# Mutations in a minibinder against a Strongyloidea kinase domain-containing protein

The starting design was an 84-residue minibinder that laid two helices against a largely helical surface of its target, a protein kinase domain-containing protein from Strongyloidea. All structures and outcomes here were computed, and none was measured.

Target sequence, possibly one domain of the protein: MKLPIKWLAPETITTFTFSLKTDVFSFGVMVYEIFADGAEPWDGQTNAEVKVAVTEGKCLTFPKCTPEKLRKFFIQRVFAKNPALRATMAEVRLHSA

Starting binder: SDELKKRFLMAERIINKFIGHQKSNIELRKLRRKLESDDDDDDDDDDDDDDEEEAKELIKEFIEAWEIIKKVYLKKLKKKLKKQ

Predicted structure:
């Protein structure tokens, strides 16, 4: 089963690319879910609107309760539009510690 | 408390969904490889073992990172509930 559009990396949406880096992006969306207390990512937006926002480089806004260091790392490195600049899972694990 | 248990179960549901998608993708890759190698000239047994072990290690990395983040979330939630 594929993840829904609101969980996909921009290159998955545009070129149907699936890689370790697209898995990192989707993991970041799941981290958003936990800190948002289970709220749907991009709540209130259509799949078409989300596709545009994600491919333009917009990213989810974490709730205030999210530790600031974690929030900044995810915005800068996990949700990076360019997969070459996006963090690896090893970097995510290390920086989350 | 009931709120902590609810949020723990929420966290487990989220990661289980992701792990399920990863395992399905791995199984589909294995099936496609076997169908493409029915021509009988290839010795591929080692390749299947390497792919499975690599996939297990990747899933392990996701689980480890998730456990760290889950602990951070639950710790902050406990602090929030104590203020009530």
């Amino acid at each position: 089963m594929k993840l829904p559009i609101k969980w996909l990396a921009p290159e998955t949406i545009t070129t149907f690319t699936f890689s370790l880096k697209t898995d990192v992006f989707s993991f970041g969306v799941m981290v958003y879910e936990i800190f948002a207390d289970g709220a749907e990512p991009w709540d209130g937006q259509t799949n078409a609107e989300v596709k545009v926002a994600v491919t333009e480089g917009k990213c989810l806004t974490f709730p205030k309760c999210t530790p600031e260091k974690l929030r900044k790392f995810f915005i800068q490195r996990v949700f990076a539009k360019n997969p070459a600049l996006r963090a690896t899972m090893a970097e995510v694990r290390l920086h989350s510690a | 408390s009931d709120e902590l248990k609810k949020r723990f179960l929420m966290a487990e549901r989220i990661i289980n969904k992701f792990i399920g998608h990863q395992k399905s993708n791995i199984e589909l890759r294995k099936l496609r490889r076997k169908l493409e190698s029915d021509d009988d000239d290839d010795d591929d047994d080692d390749d299947d073992d390497d792919d499975e072990e690599e996939a297990k290690e990747l899933i392990k990395e996701f689980i480890e990172a998730w456990e760290i983040i889950k602990k951070v979330y639950l710790k902050k939630l406990k602090k929030k509930l104590k203020k009530q």

On the binder's first helix, Met10, Ala11, Ile14 and Phe18 covered a strip around target Met30 and Ile34, flanked by hydrogen bonds from Arg7, His21 and Gln22. On the second, Phe62, Ala65, Trp66, Ile69 and Tyr73 lay across a hydrophobic patch that included target Phe27, Val31, Ile34 and Phe35. This design was the first running best.

## Trial 1: E61A

The complex bearing E61A was predicted to be much looser than that of the running best. Binder Glu61, on the second helix, had only grazed target Met89, Ala90 and Arg93, and alanine merely brushed Met89. Elsewhere, binder Arg7 lost its hydrogen bond to the target Asp37 backbone, and binder Trp66 left target Val31. Removing a negative charge near Arg93 may have mattered, although such faint contacts hardly explained so large an effect.

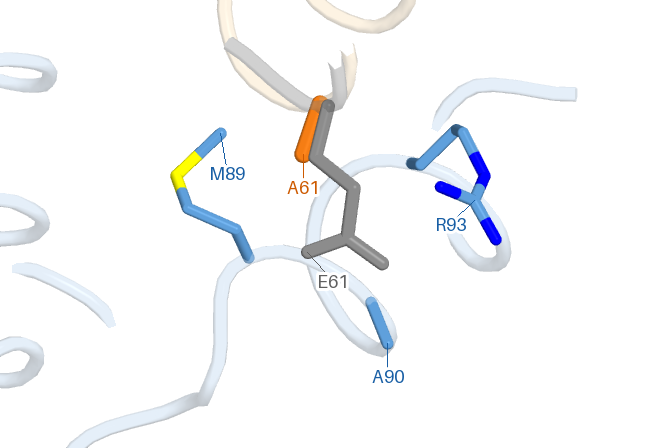
E61A beside target Met89, Ala90 and Arg93, with the old side chain in gray, the new one in orange and target residues in blue. These views use one predicted model apiece and draw its polar contacts as dashes; some don't hold up in repeat predictions, and the text doesn't count them.

## Trial 2: I14V

With I14V, binding was expected to decrease relative to the running best. Valine at this first-helix position still met target Met30, Glu33 and Ile34, but binder Gln22 lost its hydrogen bond to target Asp23. Being one carbon smaller, valine probably filled the site less snugly.

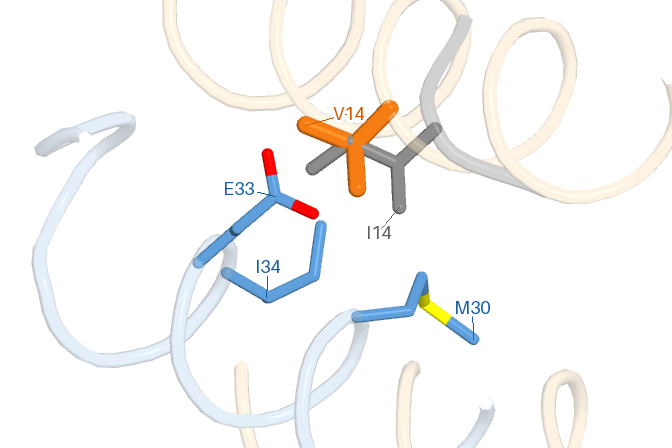
I14V with target Met30, Glu33 and Ile34.

## Trial 3: F18W/E61P/K70E/Y73K

In the F18W/E61P/K70E/Y73K variant, predicted recognition of the target was far poorer. No reliable bound arrangement emerged. Binder Phe18 had rested on target Asp23, Ser26 and Met30, while binder Tyr73 had covered target Ile34 and Phe35 and hydrogen-bonded to Asp37. Binder Glu61 and Lys70 had been marginal. Extra bulk, a helix-breaking proline and a charge against hydrophobic surface were all plausible, but inseparable, causes.

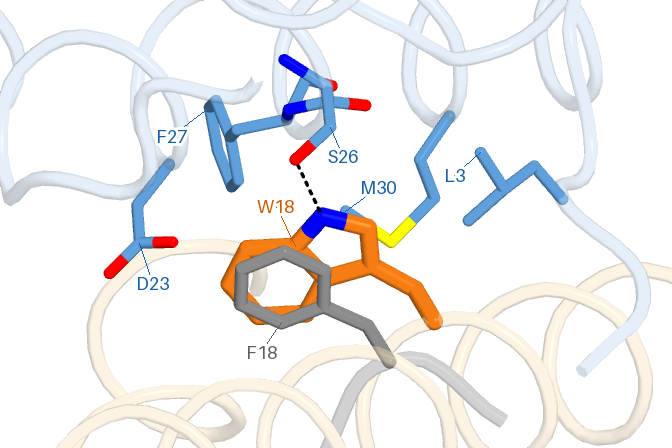
F18W with target Leu3, Asp23, Ser26, Phe27 and Met30.

## Trial 4: M10F

Judged against the running best, the M10F variant's modelled hold on the target was much looser. Binder Met10 had fitted against target Ile34, Asp37 and Gly38, whereas phenylalanine only skimmed Glu33. Binder Trp66 also lost target Met30 and Val31, although binder Glu61 gained target Ala90. A rigid ring apparently could not follow the surface as flexible methionine had.

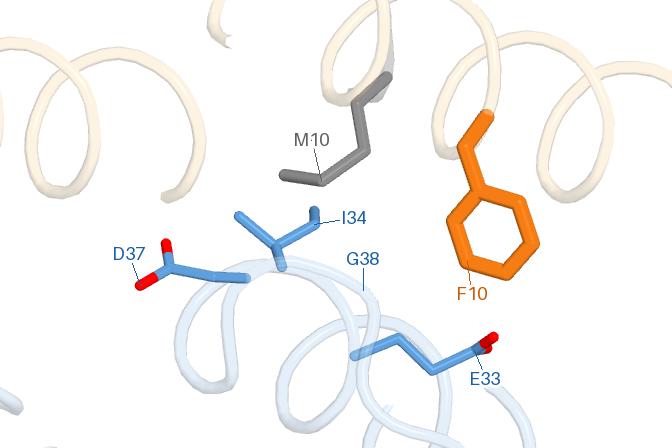
M10F with target Glu33, Ile34, Asp37 and Gly38.

## Trial 5: F18M/I69L

When F18M/I69L was introduced into the running best, predicted binding declined sharply. The binder could not be placed with confidence. The mutations replaced its ring beside target Met30 and reshaped its Ile69, which had touched target Phe27, Val31, Phe35 and Ser96. Both new residues were hydrophobic, suggesting that shape mattered at one or both sites.

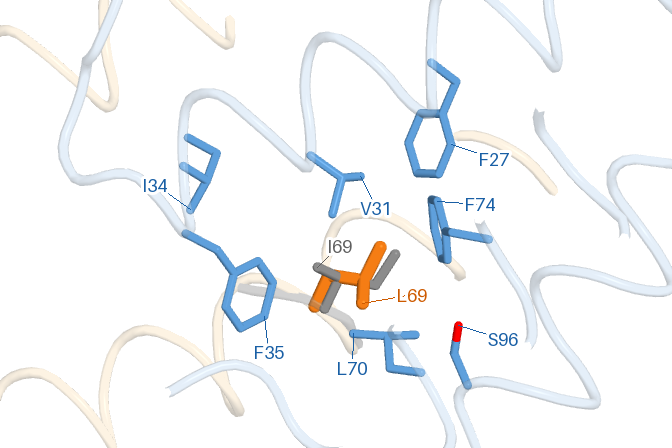
I69L with target Phe27, Val31, Phe35, Ser96 and neighbors.

## Trial 6: E61F/F62R

The complex bearing E61F/F62R was predicted to be far looser than that of the running best. No dependable pose was found. Binder Phe62 had lain against target Asp23, Phe27 and Met89, a mostly nonpolar setting that may have disfavored arginine. The loss of the binder's acid near target Arg93 could also have contributed.

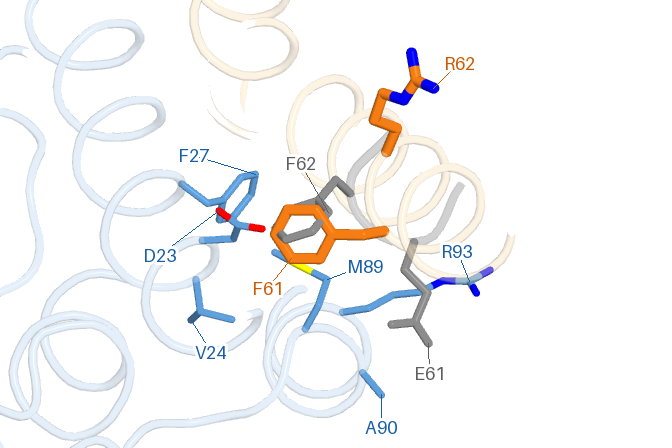
E61F and F62R with target Asp23, Phe27, Met89, Arg93 and neighbors.

## Trial 7: I15F/K76Q

With I15F/K76Q, binding was expected to increase, and this variant became the running best. Binder Ile15 had made no stable contact, but phenylalanine reached target Met30. Binder Gln76 stayed against target Pro67, as lysine had. The gain came even though binder Met10 left target Ile34 and binder Arg7 and Gln22 lost their hydrogen bonds. The new ring-to-methionine packing was a plausible cause, but neither mutation was tested alone.

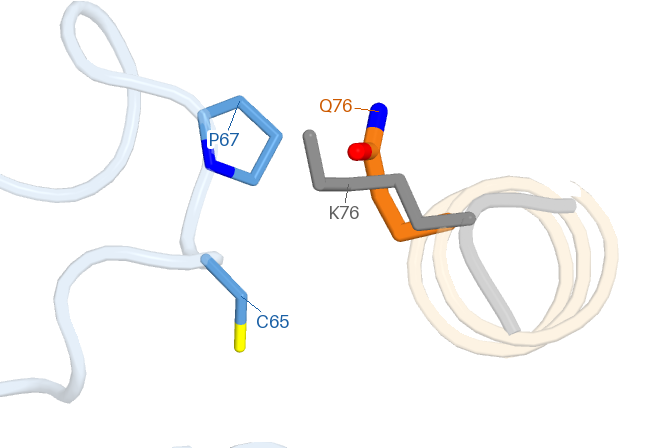
K76Q with target Cys65 and Pro67.

## Trial 8: F62S

In the F62S variant, predicted recognition was intact, and the running best was retained. Serine gave up the ring's packing and only brushed target Phe27 and Met89. Meanwhile, binder Met10, Phe18 and Glu64 gained contacts with target Ile34, Asp23 and Arg93, respectively, perhaps compensating. The ring thus seemed dispensable in this background.

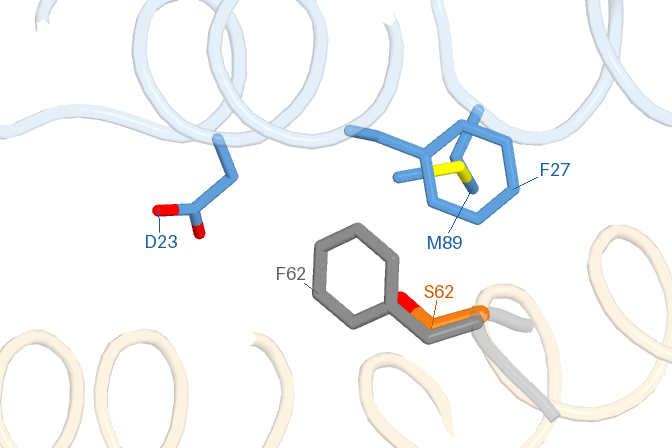
F62S with target Asp23, Phe27 and Met89.

## Trial 9: E61R/I69T

Judged against the running best, the E61R/I69T variant's modelled hold was looser. Binder Arg61 kept the contact that glutamate now made with target Met89, but brought a like charge toward target Arg93, where binder Glu64 replaced Ile68 as a contact. Binder Ile69 had touched target Phe27, Val31, Leu70, Phe74 and Ser96, whereas threonine met only Val31 and Phe35. Charge repulsion or a hydroxyl in a hydrophobic site could have been responsible.

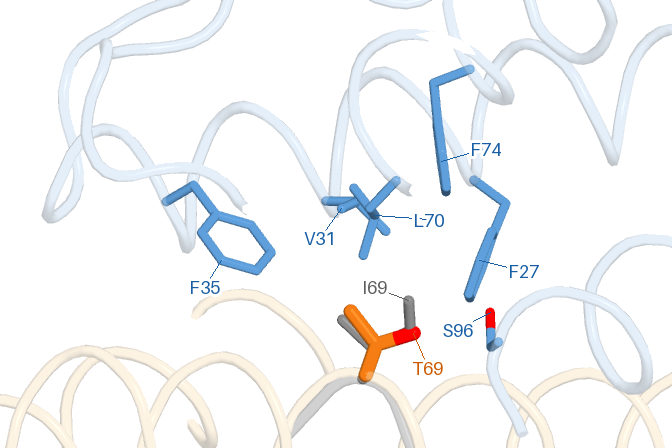
I69T with target Phe27, Val31, Phe35, Leu70, Phe74 and Ser96.

## Trial 10: R32L

When R32L was introduced, predicted binding held steady, and the mutation was not kept. Neither side chain at this first-helix position engaged the target consistently, which probably explained the indifference to charge.

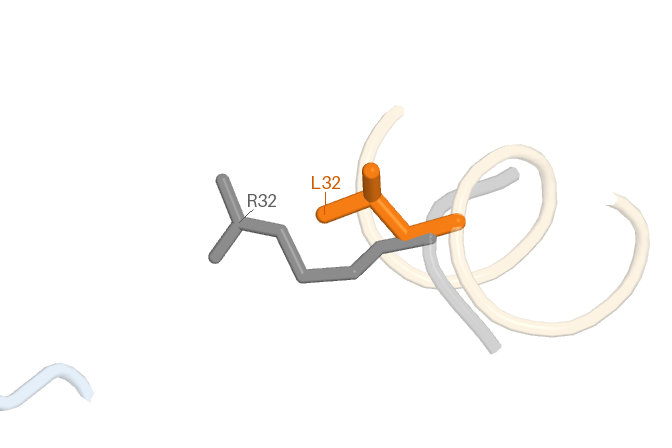
R32L, with the old binder laid onto the new pose and no target residue near enough to draw.

## Trial 11: W66F

The complex bearing W66F was predicted to be tighter, making it the running best. Binder Trp66 had touched target Met30 and Ile34, and phenylalanine kept only Ile34 at this step. However, binder Met10 regained target Ile34, and binder Gln22 recovered its hydrogen bond to target Asp23. The smaller ring on the second helix may have let the first helix seat better.

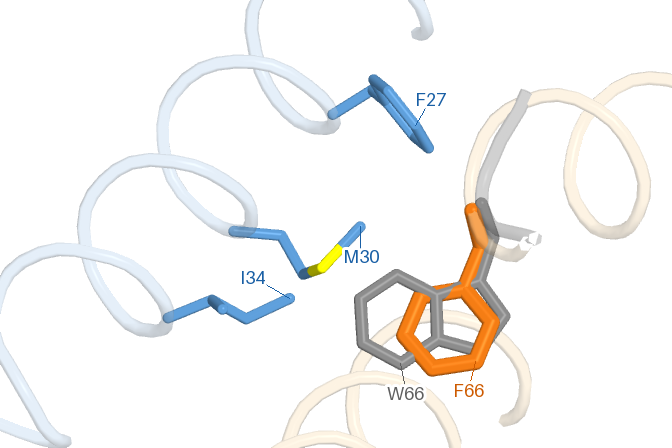
W66F with target Phe27, Met30 and Ile34.

## Trial 12: H21R/N25L/R29N/I69V

With H21R/N25L/R29N/I69V, binding was expected to increase, and all four mutations entered the running best. Binder Arg21 kept histidine's contact with target Pro4, added Trp7 and formed a salt bridge with Glu33. Binder Asn25 had scarcely reached the target, whereas leucine nestled among its Met1, Pro4, Leu8 and Phe18. Binder Asn29 traded arginine's salt bridge with target Asp23 for contact with target Phe18.

On the second helix, binder Val69 retained only target Val31, and binder Glu61 gained a salt bridge with target Arg93. The added hydrophobic cover and charge pairing may have outweighed the losses, though no single mutation could be credited.

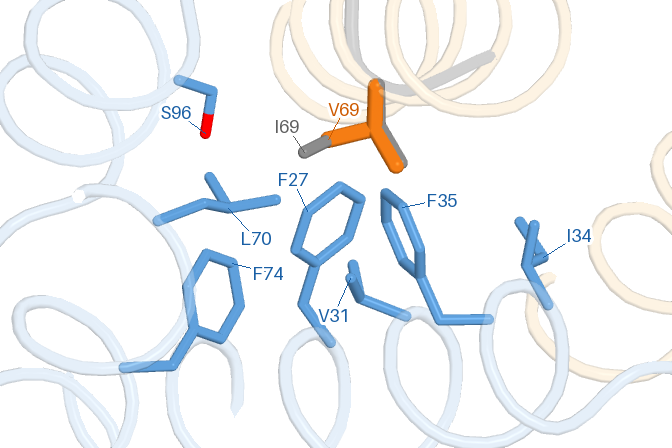
I69V with target Phe27, Val31, Phe35, Leu70 and neighbors.

## Trial 13: K60R/K80E

In the K60R/K80E variant, predicted recognition was unchanged, and neither mutation was kept. Binder position 60 stayed clear of the target, and binder Glu80, unlike lysine, just grazed target Cys65. Binder Val72 lost target Pro67. Both mutated sites seemed too peripheral to matter much.

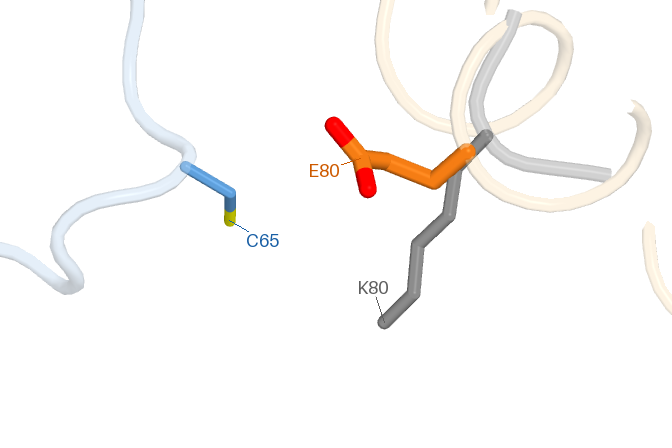
K80E with target Cys65.

## Trial 14: R21Y/R32F/F62R/Y73K

Judged against the running best, the R21Y/R32F/F62R/Y73K variant's modelled hold was far looser. No credible complex was obtained. The mutations removed the binder charge paired with target Glu33, replaced an arginine that now lay on target Phe16, and put positive charges in place of rings beside target Phe27 and Phe35. Any of these could have contributed.

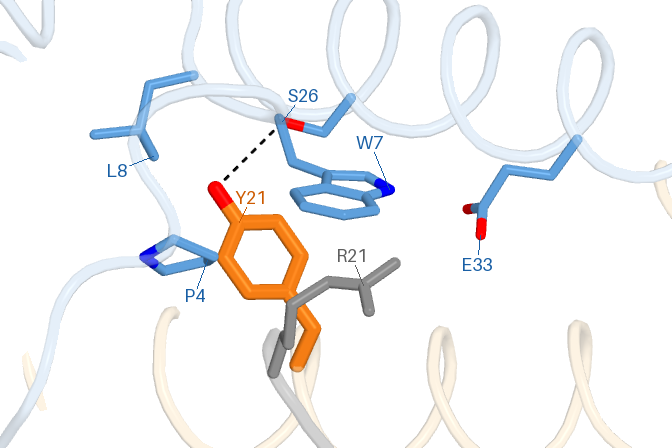
R21Y with target Pro4, Trp7, Leu8, Ser26 and Glu33.

## Trial 15: F18L/S24F/V72M/Y73V

When F18L/S24F/V72M/Y73V was introduced, predicted binding declined steeply. The binder's placement was again uncertain. It lost one ring against target Ser26, Phe27 and Met30 and another against Ile34 and Phe35, while gaining bulk beside target Met1 and Pro67. Underfilling the former sites or crowding the latter may have been responsible.

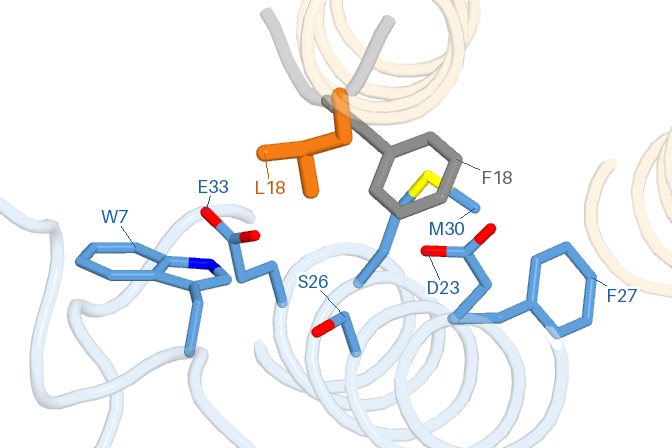
F18L with target Ser26, Phe27, Met30 and neighbors.

## Trial 16: L28F/Y73F

The complex bearing L28F/Y73F was predicted to be about as tight as that of the running best, which was retained. Binder Phe28 extended leucine's contact with target Met1 to Leu3 and Phe18. Binder Phe73 still covered target Ile34 and Phe35 but lacked the hydroxyl that had bonded to Asp37. Binder Leu58 and Val69 gained target Asp23 and Phe27, respectively, while binder Val72 lost Pro67. The hydroxyl appeared dispensable, unless gains elsewhere masked its loss.

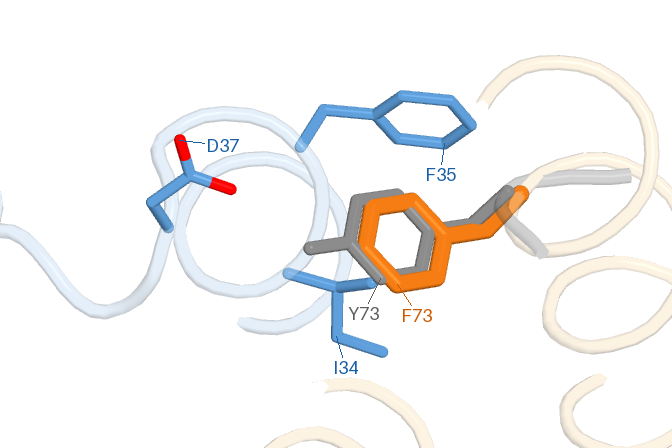
Y73F with target Ile34, Phe35 and Asp37.

## The best design

The overall best carried I15F/H21R/N25L/R29N/W66F/I69V/K76Q. Its interface was modelled with confidence, and its predicted binding far exceeded that of the starting design.

Final binder: SDELKKRFLMAERIFNKFIGRQKSLIELNKLRRKLESDDDDDDDDDDDDDDEEEAKELIKEFIEAFEIVKKVYLKQLKKKLKKQ

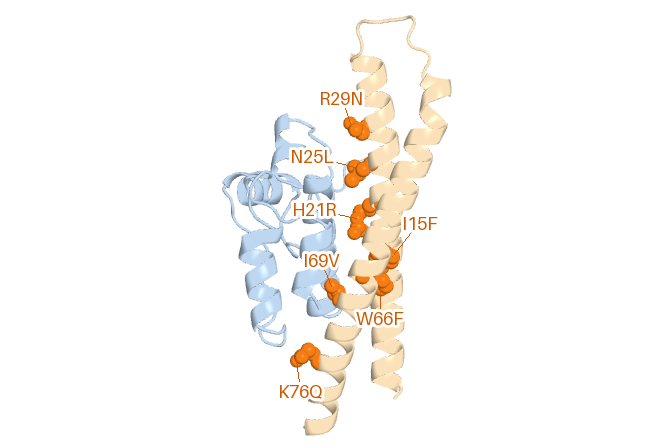
The final complex, with the target in pale blue, the binder in pale orange and side chains that differ from the start as orange spheres.

## What the predictions favored

The predictions favored well-fitted hydrophobic side chains over target Phe27, Met30, Val31, Ile34 and Phe35. In the binder, single mutations supported flexible methionine over phenylalanine at 10, isoleucine over valine at 14, and phenylalanine over tryptophan at 66. Combined mutations suggested, less directly, phenylalanine at 15 and 18, an aromatic ring at 73, valine or isoleucine at 69, and leucine at 25 against the target's N-terminal residues.

Around this core, the favored design paired binder Arg7 with target Asp37, Arg21 with target Glu33, and both Glu61 and Glu64 with target Arg93. Binder positions 60 and 80 tolerated change, as did 32 before it met the target, and 62 accepted serine.

The changes to avoid were replacing binder Glu61 or Phe18, introducing arginine at 62, and removing the ring at 73. Every variant carrying one of these was predicted to bind less well, although only E61A was tested alone.